# Designing a minibinder for a Bacteroidales nucleotidyltransferase domain

The target is a nucleotidyltransferase domain-containing protein from Bacteroidales.

Target sequence: MRHQQVINQIRQLLKRVVPEAEVILYGSQARGDAQNESDIDLLILINDKVLTPEYEHTIIRALYELEVASGVIISPIIMSHQQWNNRPFHTPFSINIMNEGVIL

Starting binder sequence: QEEYFEIILPLYFGRKSDDPKEKKAGFRFAANKAIERRNKYLARKVKKYYEVLVDQGLGEELKPIHEEVLEVLR

Predicted complex (target, then binder):
């Protein structure tokens, strides 16, 4: 995977900030066809009882700071497990994650 | 700091929204800031987001602004 150093930093960062989250890498990094300018696509799944706008801001802020420091674009989407499980299976987003998602 | 609150957060929540108008508004605002400030980092964020919008069928009306964003990256 390209940007493996940054992916490792993401893993360590999210273990500190949101240790209960399930973090799924998808897109070109997960497929193994990433280019130098490819972003890192993340689905971050959090317990429904903990996910608040304030908590979401904390996670996005931490990832933004890493993005700025590393020069690698990080594209997160944060959902609760309930929101994820209630999505239609037929969307390209859901299909891509089910087919290629890598748990960090 | 003002980049994060003013631009990055609205871009994130625009992308997360199910409303196409909110998705496009977040894109336009961030794109205009990237162009105005000649900010290559914002231009890269916006360029990636444009690709997402095209995949969702929302890219046609945003193409002129996207072309200006690409000029920032030249």

All structures and effects described here come from computer predictions, not from measurements.

## The binder's helices around the target's Glu56 and Tyr64

What does Phe5Arg/Tyr12Leu do to the starting binder?

The pair is predicted to weaken binding sharply, and no reliable pose emerges. The binder's Tyr12 lies against the target's Glu56 and Ile60 and hydrogen-bonds to Glu56 and the Ile78 backbone, bonds that a leucine side chain cannot make. Phe5 only grazes the target's Arg61, but an arginine there could be repelled. Either swap may be responsible, and the starting design remains the baseline on which the next swaps are made.

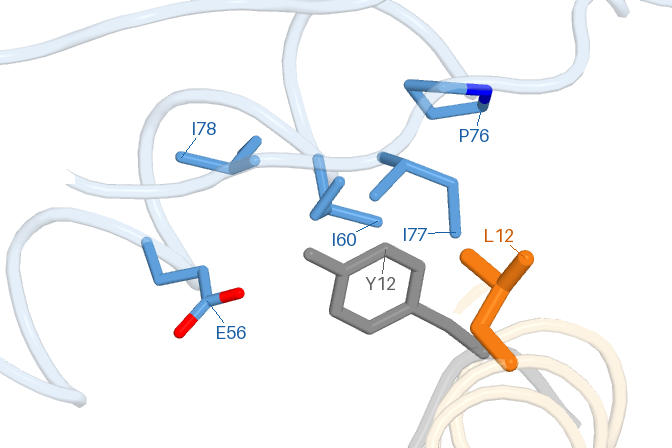
Tyr12Leu laid onto the earlier pose, with the old side chain gray, the new one orange and target residues, including Glu56, Ile60 and Ile78, blue. Throughout, dashed lines are the polar contacts of just the one model drawn; the description keeps to bonds found in a majority of the models.

How does Ile8Phe/Lys16Leu compare?

It brings a predicted loss. In helix 1, Ile8 rests on the target's Tyr64, while Lys16 forms a salt bridge with Glu56 and bonds to the Ile78 backbone. Phe8 finds no lasting contact, and Leu16 trades the polar links for packing against the target's Leu51, Pro53 and Glu56. The binder shifts and Tyr12 loses its hydrogen bonds. Arg15 takes over the bridge to Glu56, apparently without making up the difference, so the baseline stays.

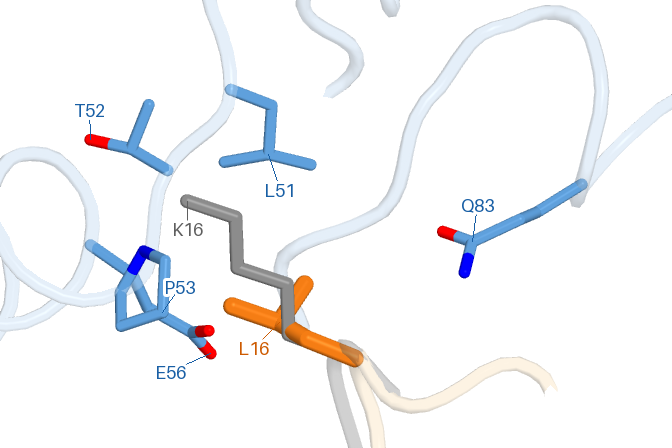
Lys16Leu near the target's Leu51, Pro53 and Glu56, with the old binder laid onto the new pose.

What happens with Tyr12Arg/Tyr41Val?

This design is predicted to destabilize the complex severely and cannot be placed with confidence. It removes a tyrosine from each contacting helix. Tyr41, in helix 3, covers the target's Tyr64, Glu67 and Ile73 and hydrogen-bonds to Glu67, whereas valine is short and has no hydroxyl. Arg12 could in principle pair with Glu56 but lacks a ring to lay against Ile60. The two effects cannot be separated, and neither swap is kept.

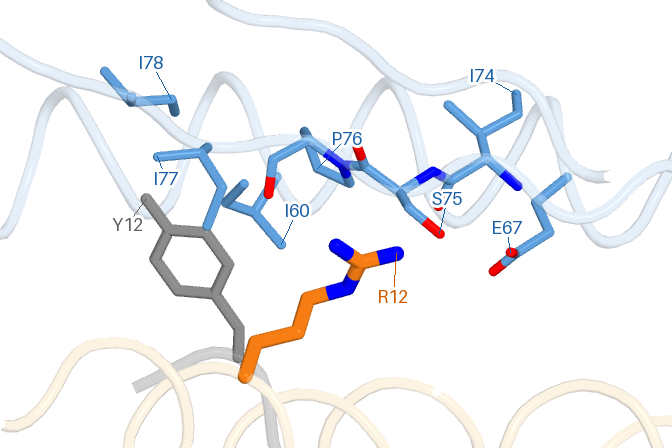
Tyr12Arg laid onto the earlier pose, near the target's Ile60, Pro76 and Ile78.

## Helix 3 and the target's Asp39 loop

What comes of Lys48Phe?

It is predicted to strengthen binding. The binder's Lys48 forms a salt bridge with the target's Asp39. Phenylalanine gives that up but spreads across Ser38, Asp39 and Ile73. Elsewhere, Phe5 settles on the target's Arg61, Tyr12 reaches Pro76, and Arg15 hydrogen-bonds to Tyr26. A ring covering this loop and the nearby isoleucine seems to be worth more than the charge pair, perhaps because water competes for exposed salt bridges. This design becomes the baseline.

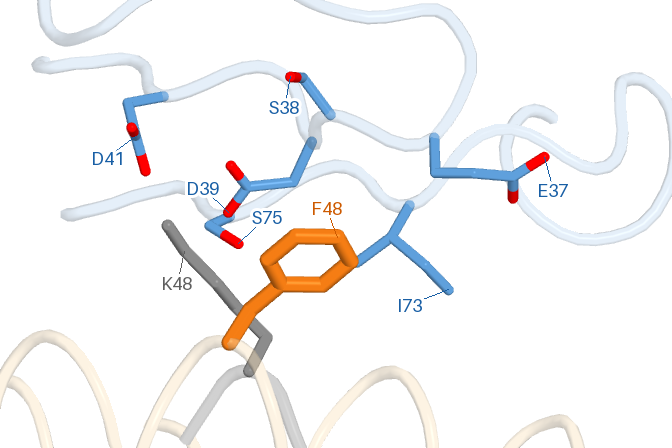
Lys48Phe beside the target's Ser38, Asp39 and Ile73.

## The face along the target's His57, Tyr64 and Glu67

How does Phe13Asp fare on this baseline?

Binding is predicted to weaken. Phe13, in helix 1, lies over the target's Glu56 and His57. Aspartate still touches His57 and adds a hydrogen bond to it, but it leaves Glu56, whose negative charge may repel it. The pose moves: the binder's Arg44 gains a salt bridge with Asp39, while Arg15 loses its links to Tyr26 and Asp41. The new bonds appear to be a poor exchange for the ring, and Phe13 stays.

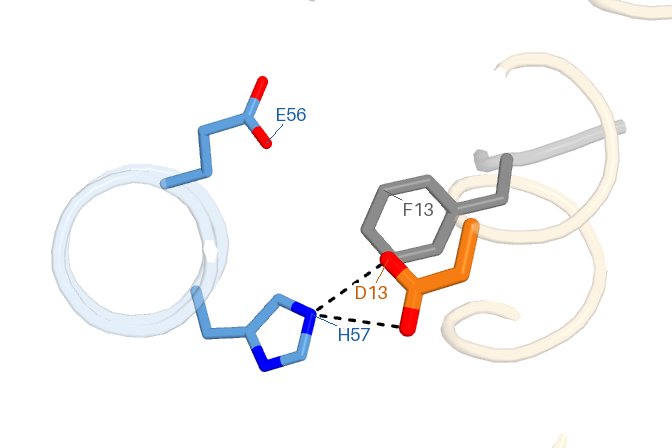
Phe13Asp next to the target's Glu56 and His57.

And when the swap is paired, as Gln1Ser/Phe13Asp?

The predicted loss is large. Asp13 again hydrogen-bonds to the target's His57, the pose again shifts, and the binder's Leu9 comes off Ile60. At the N-terminus, serine makes the same backbone hydrogen bond to the target's Tyr64 as glutamine, so the contacts there do not explain why this design falls further than Phe13Asp alone. Both swaps are dropped.

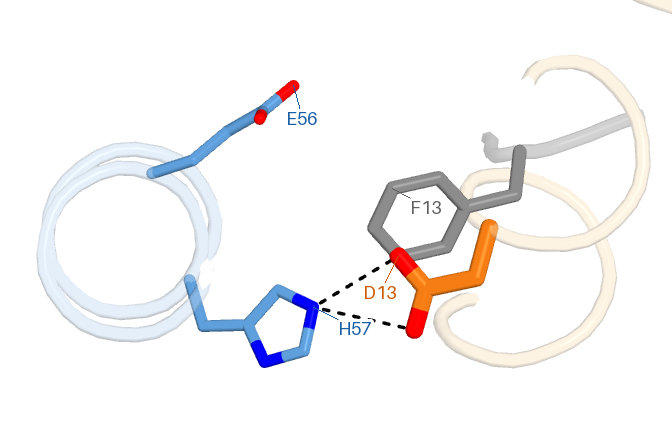
The Phe13Asp swap of this pair, with the target's Glu56 and His57.

Where does Gln1Ser/Tyr41Gln lead?

It is predicted to impair binding greatly, leaving no dependable pose. Glutamine at position 41 could still offer the target's Glu67 a hydrogen bond, but it lacks the flat surface that tyrosine sets against Tyr64 and Ile73. Since position 1 bonds through its backbone, the missing ring is the likelier cause, though the pair does not prove it. The baseline is unchanged.

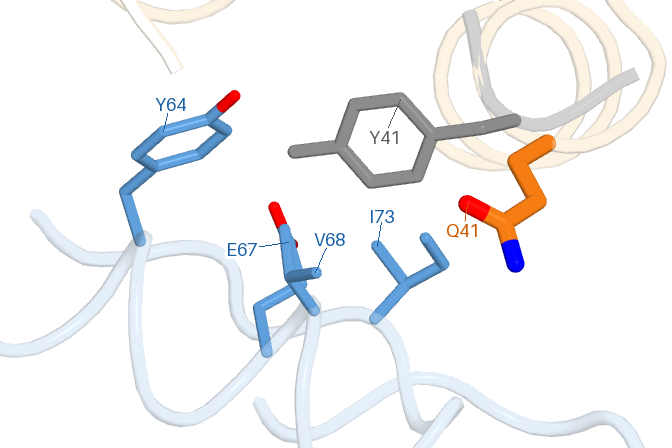
Tyr41Gln laid onto the earlier pose, beside the target's Tyr64, Glu67 and Ile73.

What is the effect of Lys40Arg/Val52Ala?

The result is a predicted gain. Both positions are in helix 3, and neither touches the target consistently before or after. The differences lie elsewhere: the binder's Glu3 hydrogen-bonds to Tyr64, Tyr4 bonds to the His57 backbone and Arg15 meets Ser75, while Phe5, Leu9 and Tyr12 give up some packing. Alanine favors helices more than valine does, which might help, but the contacts offer no clear explanation. Both swaps join Phe48 in the baseline.

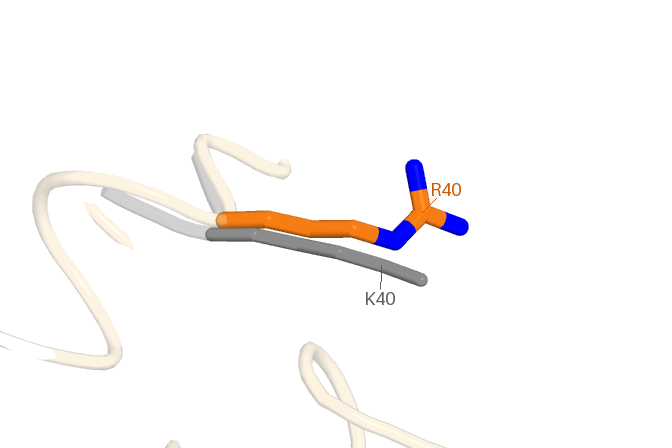
Lys40Arg, with no target residue close enough to be drawn.

How does the complex respond to Leu9Asn/Tyr41Val?

It is predicted to be strongly destabilized. The binder's Leu9 rests on the target's His57, and asparagine replaces that packing with a hydrogen bond. Val41 only brushes Tyr64, Glu67 and Ile73 and cannot keep tyrosine's bond to Glu67. Glu3 and Tyr4 also lose hydrogen bonds, to Tyr64 and the Arg61 backbone respectively. Thinner packing from both helices is a plausible cause, and the design is set aside.

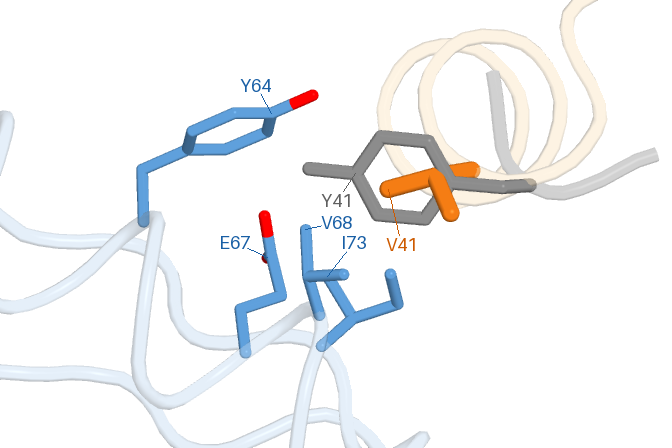
Tyr41Val facing the target's Tyr64, Glu67 and Ile73.

What about Phe5Ile/Tyr12Trp?

Predicted binding weakens drastically, and the binder has no convincing position. Tryptophan keeps an aromatic ring at position 12, but it is bulkier and lacks the hydroxyl suited to the target's Glu56 and Ile78 backbone. Designs with leucine, arginine and tryptophan here all lose their pose, which suggests a specific fit for tyrosine. Each carries another swap, however, here the loss of the Phe5 ring near the target's Arg61. The baseline holds.

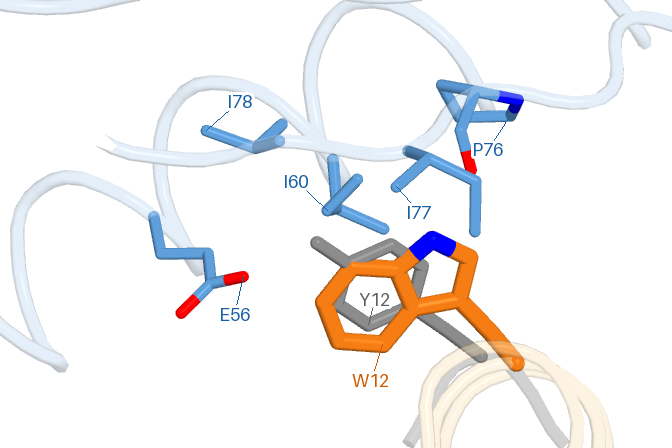
Tyr12Trp laid onto the earlier pose, among the target's Glu56, Ile60 and Ile78.

What follows from Leu9Lys/Phe13Met?

A large predicted loss follows. Lys9 still lies against the target's His57, but Met13 keeps no regular contact where phenylalanine covers Glu56 and His57. Tyr4 loses its bond to the Arg61 backbone, and Phe48 leaves Glu37. A flexible hydrophobic chain may be no substitute for the ring, and lysine's charge may also suit this patch poorly. Neither swap goes forward.

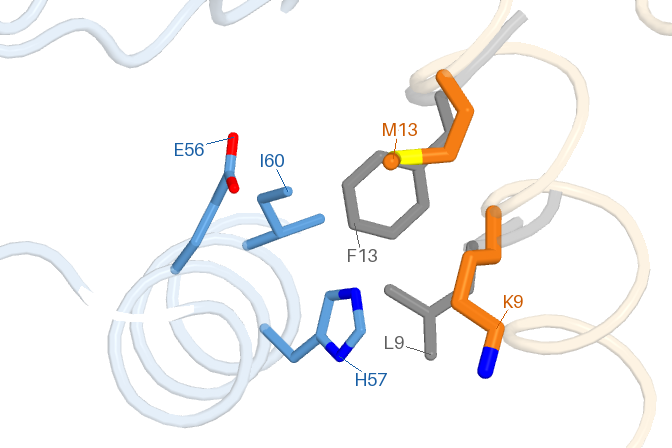
Leu9Lys and Phe13Met beside the target's Glu56, His57 and Ile60.

What does Tyr4Arg change?

It is predicted to impair binding. The binder's Tyr4 sits among the target's Ile60, Arg61 and Tyr64 and hydrogen-bonds to the backbone of His57 and Arg61. Arginine merely skims Tyr64 and Val68. New contacts elsewhere, including a salt bridge from Glu2 to Arg61 and Phe5 against Ile60, may soften the loss. An aromatic ring seems to fit this stretch of the target's helix better, and Tyr4 is retained.

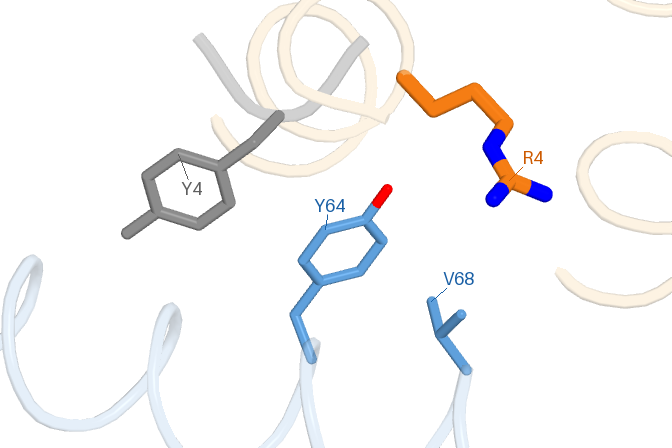
Tyr4Arg near the target's Tyr64 and Val68, with the old binder laid onto the new pose.

How does Leu9Asn behave on its own?

It is predicted to weaken binding greatly, with no trustworthy pose. This swap is therefore enough for a large loss without Tyr41Val, although the contacts do not explain why that pair keeps a pose. Together with the lysine design, the result suggests that the surface around the target's His57 prefers a nonpolar partner at position 9. Leucine stays.

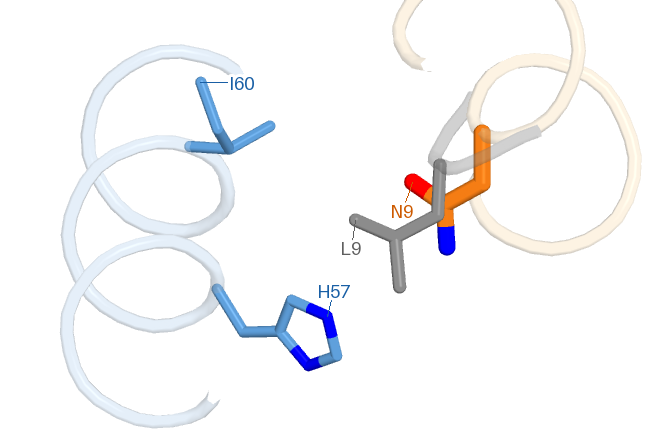
Leu9Asn laid onto the earlier pose, next to the target's His57 and Ile60.

## Helix 3 around the target's Ile73

What does Arg44Tyr/Phe48Leu do?

The complex is predicted to be heavily destabilized, and its arrangement becomes uncertain. The binder's Arg44 lies along the target's Ile73 and bonds to the Gly71 backbone, while Phe48 covers Glu37, Ser38, Asp39 and Ile73. Tyrosine removes a positive charge near an acidic loop, and leucine offers less surface than phenylalanine. Either could matter, and both are discarded.

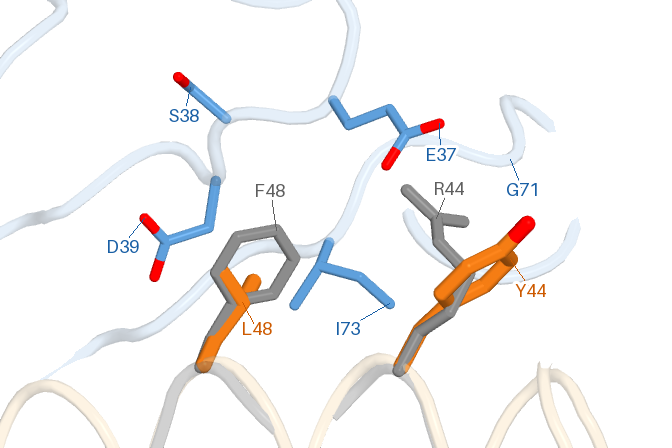
Arg44Tyr and Phe48Leu laid onto the earlier pose, by the target's Glu37, Asp39, Gly71 and Ile73.

What is the outcome of Lys45Val?

It gives a steep predicted loss, with no well-defined pose. The binder's Lys45 runs its hydrocarbon stem along the target's Ile73 and ends in a salt bridge with Glu67. Valine has neither the reach nor the charge, and its branched shape is less comfortable in a helix. Because the swap stands alone, the loss traces to this position, and lysine is kept.

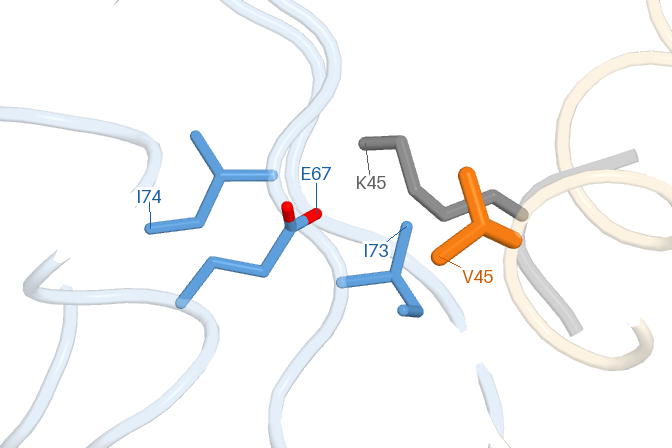
Lys45Val laid onto the earlier pose, near the target's Glu67, Ile73 and Ile74.

How does Phe13Asn/Lys45Tyr turn out?

This pair is predicted to impair binding severely, and no credible pose is found. Tyrosine is longer than valine but likewise cannot form a salt bridge with the target's Glu67. Asparagine removes the ring over Glu56 and His57, as aspartate and methionine do. Both swaps fit earlier patterns, though their shares of the loss are unknown. The baseline stands.

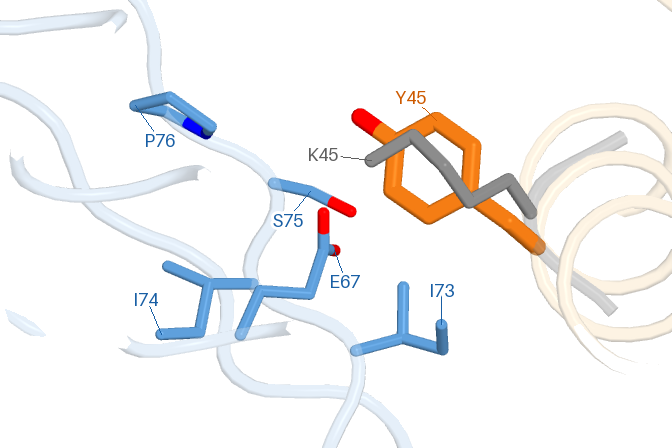
Lys45Tyr laid onto the earlier pose, beside the target's Glu67, Ile73 and Ser75.

## The binder's N-terminus and the target's Ile77 strand

What happens with Gln1Ser/Arg15Met?

The pair is predicted to improve binding. In this baseline Gln1 hardly reaches the target's Arg61, whereas Ser1 makes a backbone hydrogen bond to Tyr64. Arg15 lies along Ser75, Pro76 and Ile77 and bonds to the Pro76 backbone, but Met15 only grazes Ile77. The binder shifts, so that Glu2 pairs with Arg61 and Phe5 meets His57 and Ile60, while Glu3 and Tyr4 lose contacts.

The gain may come from this reseating of helix 1. Gln1Ser also appears in designs with predicted losses, and neither swap is tested alone, so neither can take the credit. Both are kept.

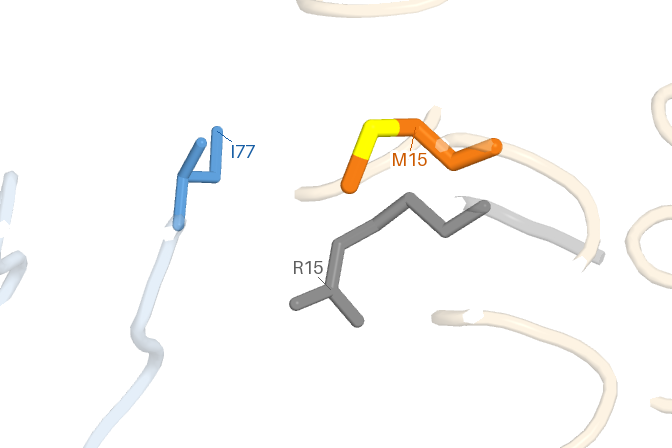
Arg15Met near the target's Ile77, with the old binder laid onto the new pose.

## The interface as a whole

The best design overall carries Gln1Ser/Arg15Met/Lys40Arg/Lys48Phe/Val52Ala. It shows a large predicted gain over the start, and its interface is modelled with confidence.

Final binder sequence: SEEYFEIILPLYFGMKSDDPKEKKAGFRFAANKAIERRNRYLARKVKFYYEALVDQGLGEELKPIHEEVLEVLR

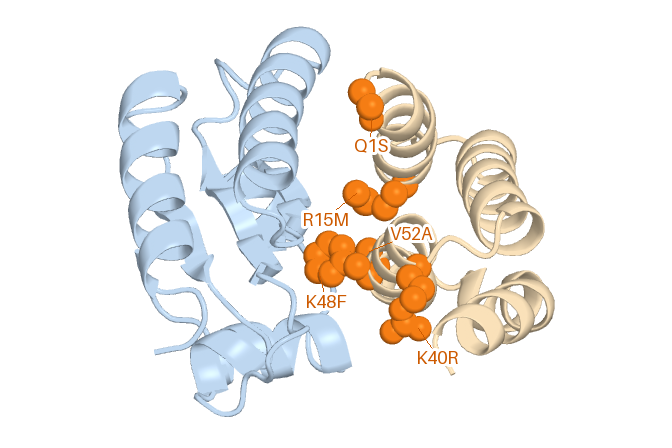
The whole final complex, with the target pale blue, the binder pale orange and the side chains that differ from the start as orange spheres.

So what does this target want from a binder?

On helix 1, the predictions favor an aromatic Tyr4 against the target's Tyr64, a nonpolar Leu9 on His57, and the Phe13 ring over Glu56 and His57. Evidence from paired swaps also supports Tyr12 and Lys16, which both engage Glu56 and the Ile78 backbone. Phe5 adds packing from His57 to Tyr64 in the final pose.

On helix 3, they favor a long, positive Lys45 for the target's Glu67 and an aromatic Phe48, which ends up against Tyr26, Asp41, Ser75 and Ile77. Tyr41 on Glu67 and Ile73, and Arg44 by Asp39, also look worth keeping, though neither is changed alone. In the final model, the untested Tyr49 and Asp55 extend the interface to the target's Pro76 and Arg87, respectively.

The predictions argue against polar side chains at positions 9 and 13, against removing the charge at 45, and against replacing the tyrosines at 4, 12 and 41. Where a hydrophobic side chain already covers the target's His57, they favor keeping it over trading it for a new hydrogen bond.